# Designing a minibinder against a hemerythrin-like protein

The target was a hemerythrin-like metal-binding protein from Gammaproteobacteria. The binding site was a mostly helical patch, with hydrophobic side chains surrounded by charged and polar ones.

Target sequence: MSRYDWNDERHALGVATMDATHREFLELARAIESGPPAEFATRFEGLVEHTRAHFAAEEALMRETACPSLREHEADHARVLGDLGRFLQSVAKGRPAMARAYIASGLSEWFDLHVATMDAQLAAHLNARQHAG

The starting design was a 66-residue helical minibinder: QSDFEKEFFEVMLEFIENDGDDLDDDDIELLRYFFQKYKRRLKRKYPDSDEVDEAIDKLEDFFKKV

The predicted pose of the binder on its target:
């Protein structure tokens, strides 16, 4: 069992676009976790790029729907992207050990908490708008 | 089951012990950043651990030298 396996109870928000993108994130992270060490740098860069695009799309959605938690949500996104960028610098120098340790557990812990708190708030906001309209 | 902060500090210790003489200023700043970021979380999670205290002391000693 991988900590990056999709789990409906932990991960499903009921918003199709969010759930789809979160599945893609987990698939990319699992591929790094189970993949050959020689492919780590390329796969890690791909994960970071996917994450950047995903966060930009989520933030655009929050702006379009006037989500009240936008600023707090953006700040958490910026913190994680900053950390991932620092790991990319080390990986580019041929020193992937810290990035590997983060993928092994820290990233999944962040992801599960972020989805359960901030993304759940966004999903609830979107659902409330749908019923009100 | 996850013990991320503890595992992460162990990786950091291996990094400085095995590659310490080869680290440039950017590497040291990166290590310092993540050490400070996770040090507090690790102390909260294991407030009475000699093992955790020793790991923190070793990393702090390294950062004093550089």
């Amino acid at each position: 069992m991988s900590r990056y396996d999709w789990n409906d109870e932990r991960h499903a928000l009921g918003v199709a676009t969010m759930d789809a993108t979160h599945r893609e994130f987990l698939e990319l992270a699992r591929a790094i976790e189970s993949g050959p060490p020689a492919e780590f740098a390329t796969r890690f860069e791909g994960l970071v790029e996917h994450t950047r695009a995903h966060f930009a799309a989520e933030e655009a959605l929050m702006r379009e729907t006037a989500c009240p938690s936008l600023r707090e949500h953006e700040a958490d996104h910026a913190r994680v992207l900053g950390d991932l960028g620092r790991f990319l610098q080390s990986v580019a120098k041929g020193r992937p050990a810290m990035a590997r340790a983060y993928i092994a557990s820290g990233l999944s812990e962040w992801f599960d908490l972020h989805v359960a708190t901030m993304d759940a708030q966004l999903a609830a906001h979107l659902n409330a708008r749908q019923h009100a309209g | 089951q996850s013990d991320f902060e503890k595992e992460f500090f162990e990786v950091m210790l291996e990094f400085i012990e095995n590659d310490g003489d080869d680290l440039d200023d950017d590497d040291i700043e990166l290590l310092r950043y993540f050490f400070q970021k996770y040090k507090r979380r690790l102390k909260r999670k294991y407030p009475d651990s000699d093992e955790v205290d020793e790991a923190i002391d070793k990393l702090e000693d390294f950062f004093k030298k550089v």

Its first helix laid Phe4, Phe8, Val11 and Phe15 across target residues including Phe87, Met98 and Tyr102. Its second added more packing, along with salt bridges to the target's Asp83, Lys93 and Arg95.

All structures and changes in binding described here were computed, not measured. Each candidate was built on the best design so far and compared with it. Mutations always refer to the binder.

## S2V

S2V was predicted to bind about as well as the starting design. Ser2, in the binder's opening loop, had no stable contact, and valine only grazed the target's Arg3, Ser105 and Glu109. Serine stayed.

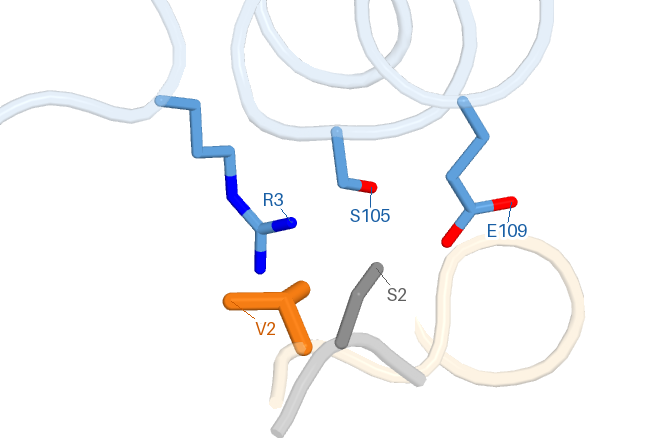
S2V near the target's Arg3, Ser105 and Glu109, with the old side chain in gray, the new one in orange and target residues in blue. Only one of the repeated predictions is pictured each time, with dashes for its possible hydrogen bonds; the text follows the consensus of the predictions, so the two can differ.

## F34W

F34W came out weaker in the prediction. Phe34, on the second helix, packed against the target's Asp83, Arg86, Phe87 and Met98. Tryptophan lost the Arg86 contact, perhaps because its larger ring fitted less neatly, and was dropped.

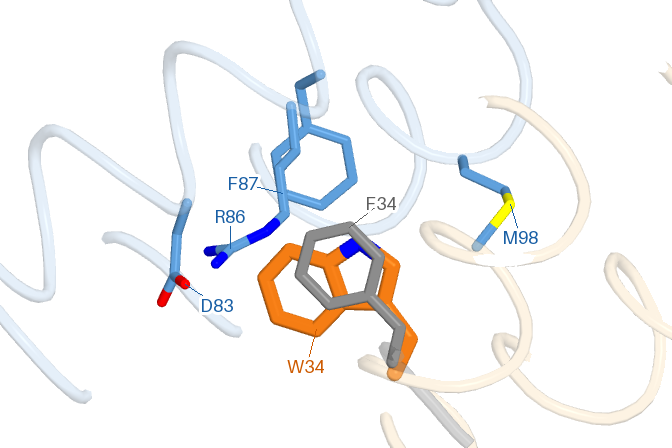
F34W with the target's Asp83, Arg86, Phe87 and Met98.

## D27V and Y38G

Together, D27V and Y38G were expected to bind far more weakly, and the candidate could not be placed reliably on the target. Valine could not replace the second helix's salt bridges from Asp27 to the target's Lys93 and Arg95. Tyr38 had only brushed the target's Asp83 and Tyr102, but glycine tends to destabilize helices. Either mutation could have been responsible, and neither was kept.

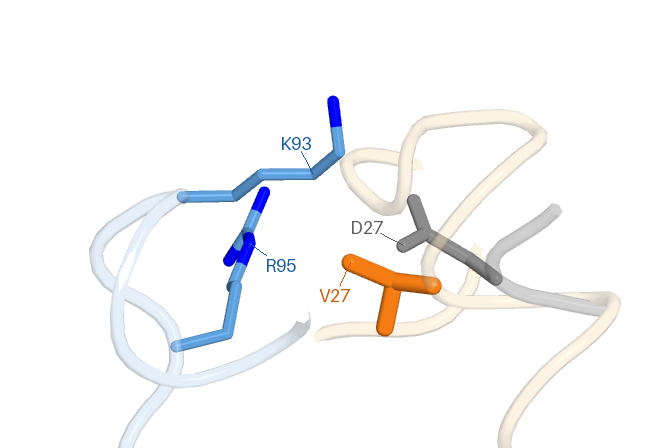
D27V beside the target's Lys93 and Arg95.

## D19Y and Y33H

D19Y with Y33H gave a large gain in predicted binding. On the first helix, Asp19 had no lasting contact, whereas tyrosine packed against the target's Arg95, whose flat guanidinium group suits an aromatic partner. On the second, Tyr33 had hydrogen-bonded to the target's Asp83 and leaned on Arg86. Histidine, which can both donate and accept hydrogen bonds, kept those contacts and added a bond to Arg86.

Nearby, the binder's Phe8 gained the target's Tyr102 and Leu30 gained Phe87, while Phe34 lost Met98. The credit could not be divided between the mutations, and both were carried forward.

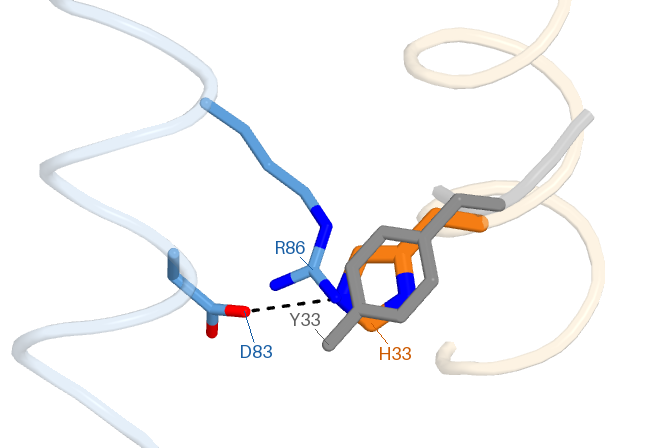
Y33H with the target's Asp83 and Arg86.

## S2N and F8A

Predicted binding fell sharply with S2N and F8A. In the best design so far, Ser2 hydrogen-bonded to the target's Ser105 and Glu109, but asparagine merely skimmed Arg3. Phe8 had reached from the first helix to the target's Phe87, Met98, Ala101 and Tyr102, and alanine held none of them. The missing ring was the likelier cause, though it was not tested alone. Both mutations were discarded.

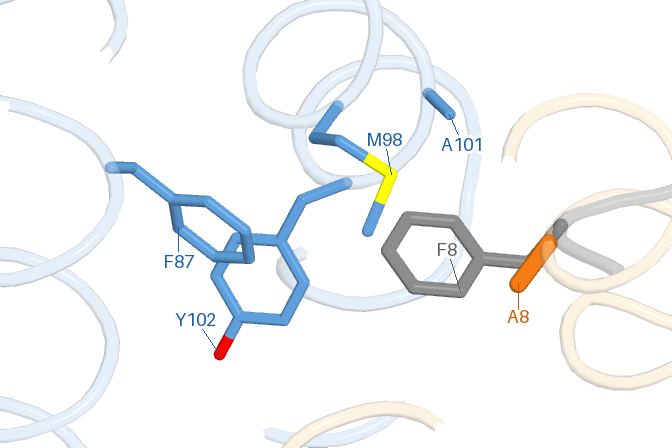
F8A with the target's Phe87, Met98, Ala101 and Tyr102.

## H33T

H33T was expected to bind more weakly than the best design so far. Threonine lost histidine's hydrogen bonds to the target's Asp83 and Arg86, making only glancing contact with either. Although polar, it was probably too short to bridge them, so histidine remained.

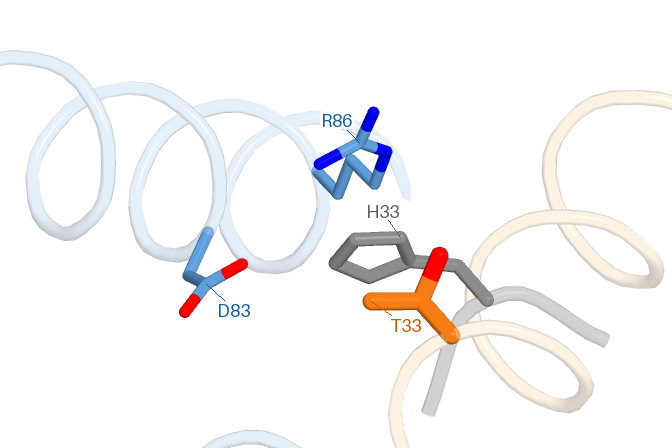
H33T beside the target's Asp83 and Arg86.

## F15L and D27E

The candidate with F15L and D27E was modelled as a much looser binder. Phe15 had rested on the target's Arg95 and Met98, while leucine reached only Met98. The longer glutamate at 27 kept the salt bridge to the target's Arg95 but only packed against Lys93. Both losses were plausible contributors, and the pair was set aside.

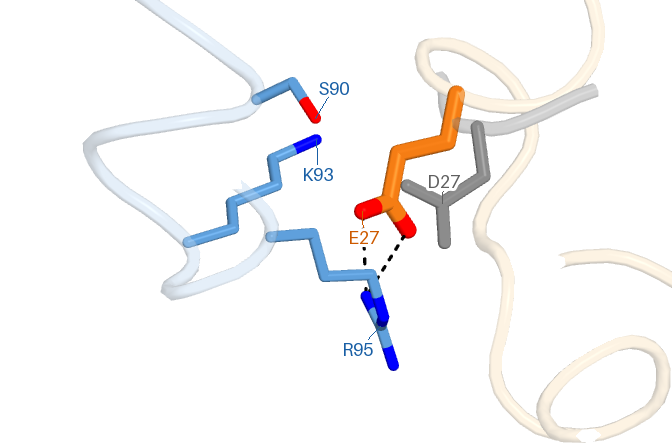
D27E with the target's Ser90, Lys93 and Arg95.

## F34V

F34V also came out weaker in the prediction. In this design Phe34 packed against the target's Asp83 and Phe87, and valine traded Asp83 for Met98. With both a larger and a smaller replacement faring worse, phenylalanine seemed well sized for the spot and stayed.

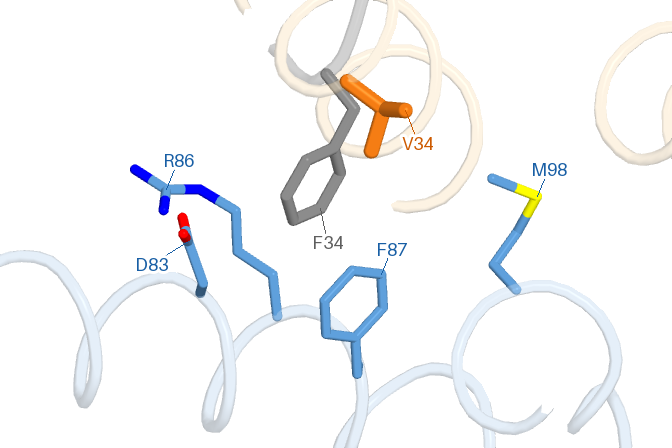
F34V with the target's Asp83, Arg86, Phe87 and Met98.

## L30I

L30I was predicted to strengthen binding and became part of the best design so far. Leu30, on the second helix, had packed against the target's Arg86, Phe87 and Met98, whereas isoleucine lay against Arg86 and Gln89. The binder's Phe4, Phe8 and Met12 also lost some packing. Isoleucine's earlier branch may have suited the local surface, but the contacts did not explain the gain.

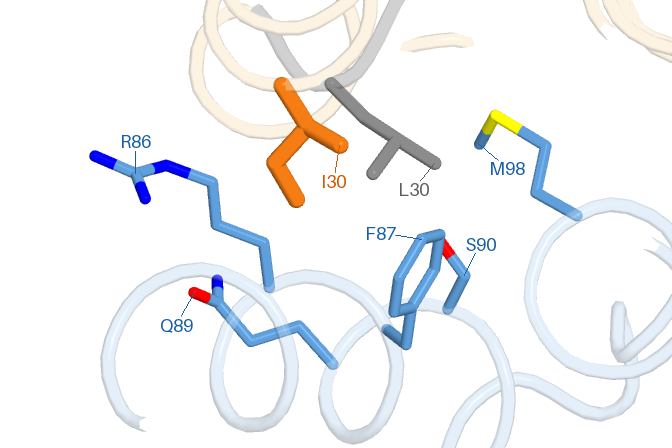
L30I with the target's Arg86, Phe87, Gln89, Ser90 and Met98.

## L23F

L23F left computed binding roughly unchanged. Leu23, in the loop between the first two helices, only brushed the target's Arg95, and the larger phenylalanine did no more. Leucine was retained.

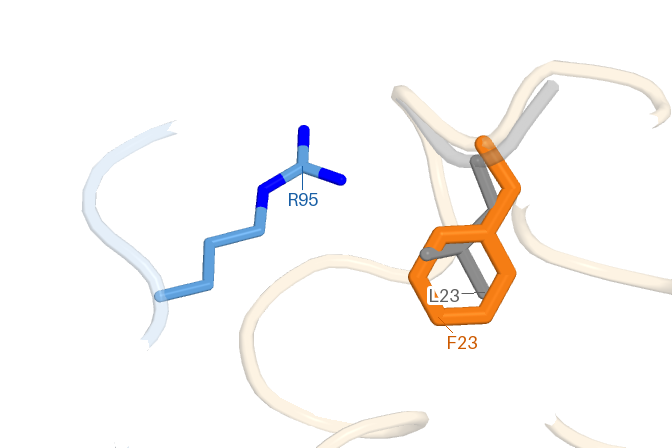
L23F near the target's Arg95.

## F15Y

F15Y looked equivalent to the best design so far in the prediction. Tyrosine preserved phenylalanine's packing on the target's Arg95 and Met98, suggesting that either ring would serve. The binder's Asp22 gained a backbone hydrogen bond to Arg95 and Asp27 gained packing on Lys93, with no evident benefit. Phe15 stayed.

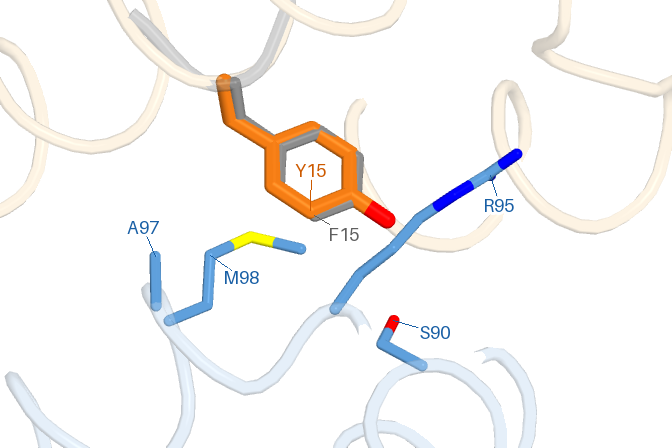
F15Y with the target's Ser90, Arg95, Ala97 and Met98.

## R41K

R41K was expected to bind on par with the best design so far. This second-helix swap preserved the positive charge, and neither side chain held a contact with the target. It was not adopted.

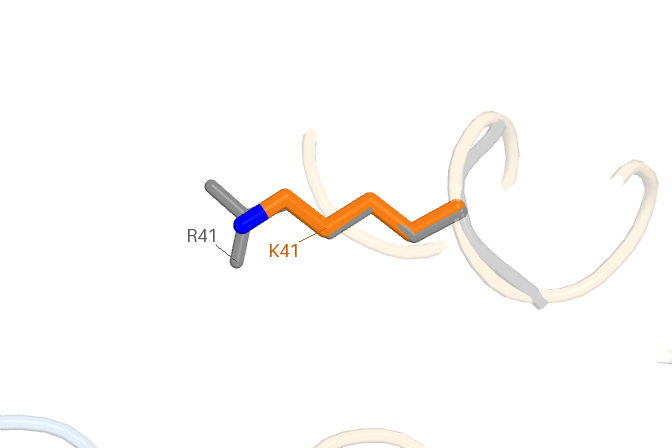
R41K, with no target residue close enough to draw.

## Y38W

Modelled binding was about the same with Y38W. Tryptophan turned a light touch on the target's Tyr102 into real packing. The binder's Ser2 also gained a hydrogen bond to Glu109, and Lys37 packed against Asp83. The extra contacts brought no clear advantage, so Tyr38 remained.

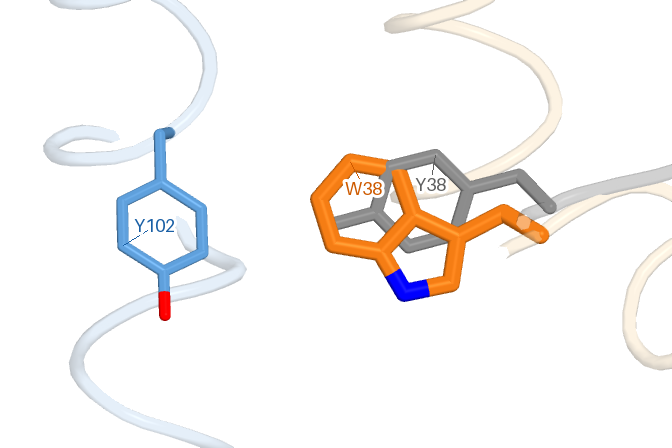
Y38W beside the target's Tyr102.

## D57K

D57K made little difference to predicted binding. It reversed a charge on the third helix, where neither side chain engaged the target, which probably explained the indifference. Aspartate was kept.

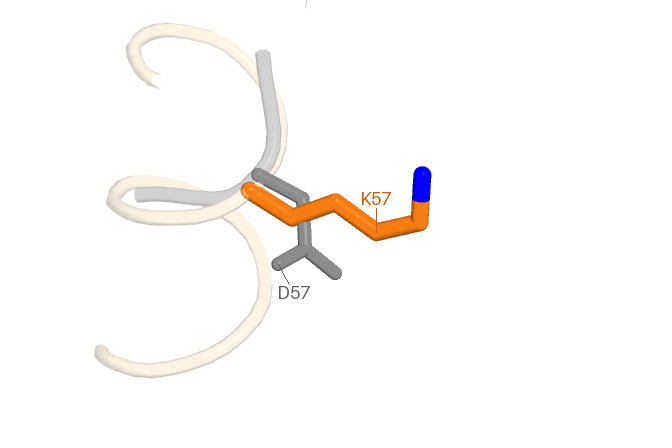
D57K, with no target residue within drawing range.

## F4I and D27E

F4I with D27E was expected to weaken binding. Phe4, early in the first helix, had covered the target's Tyr102 and Gly106, while isoleucine packed on Ser105 instead. Glu27 kept the salt bridge to the target's Arg95 and hydrogen-bonded to Ser90, but again lacked the bridge to Lys93.

Packing shifted elsewhere too, and the binder's His33 lost its hydrogen bond to Arg86. Neither mutation was isolated, and neither was carried forward.

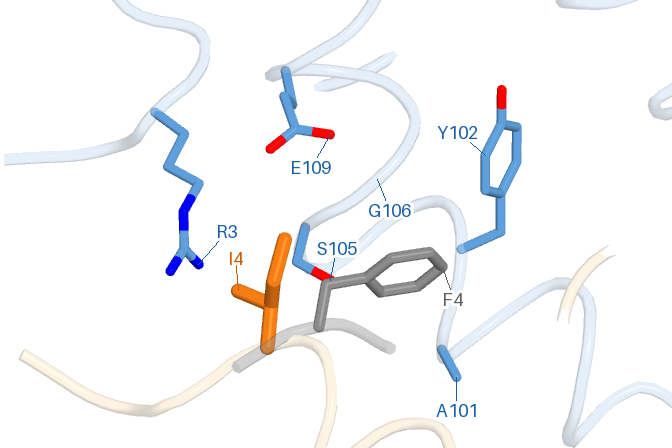
F4I with the target's Arg3, Ala101, Tyr102, Ser105, Gly106 and Glu109.

## Y19W

Y19W was predicted to match the best design so far. Tryptophan packed against the target's Arg95 as tyrosine had, and the binder's Asp27 added packing on Lys93. The larger ring apparently offered nothing extra, so tyrosine stayed.

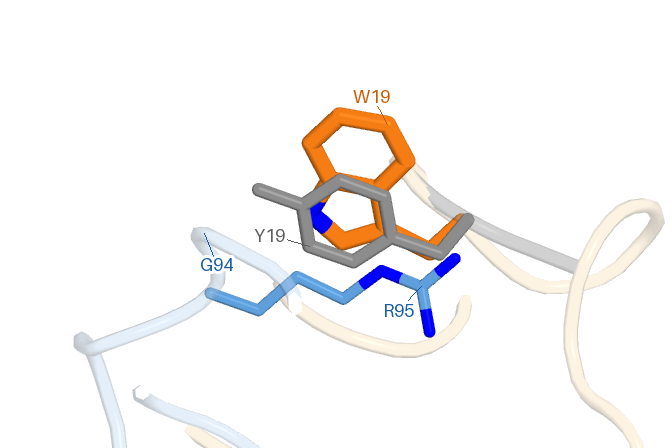
Y19W beside the target's Gly94 and Arg95.

## The final design

The best design overall carried D19Y, L30I and Y33H. It had a confidently modelled interface and was predicted to bind far better than the starting design.

Final sequence: QSDFEKEFFEVMLEFIENYGDDLDDDDIEILRHFFQKYKRRLKRKYPDSDEVDEAIDKLEDFFKKV

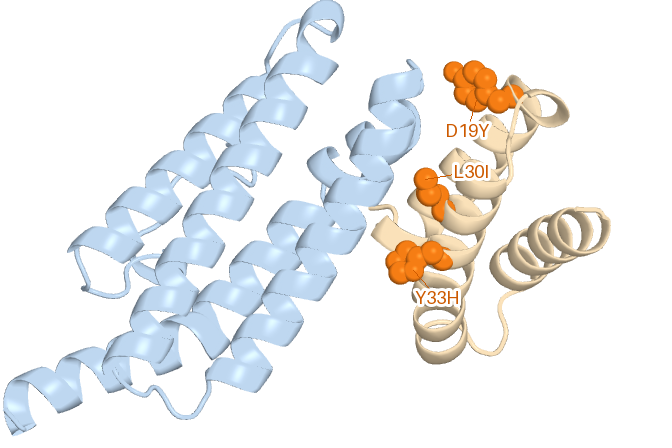
The final complex, with the target in pale blue, the binder in pale orange and the side chains changed from the start as orange spheres.

## What this target wants

The predictions favored a hydrophobic center with aromatic rings. The binder's Phe8, Val11, Phe15 and Leu31 gathered around the target's Met98, while Phe4 covered Tyr102 and Gly106. Phe34, against the target's Phe87, did better than either tryptophan or valine. Rings at binder positions 15 and 19 flanked the target's Arg95, with tyrosine tolerated at 15 and tryptophan at 19.

Around that center, the predictions favored polar side chains with the right reach: Asp27 to pair with the target's Lys93 and Arg95, and His33 to bridge Asp83 and Arg86. Salt bridges from Asp24 to Lys93 and Lys37 to Asp83 also persisted, though they went untested. At binder position 30, isoleucine was preferred to leucine.

The changes to avoid were shortening His33, resizing Phe34, replacing Asp27 and removing the rings at 4, 8 or 15, although the evidence for those last four positions came only from paired mutations. Extra bulk at 23 or 38, and swaps away from the interface at 41 or 57, offered no predicted gain.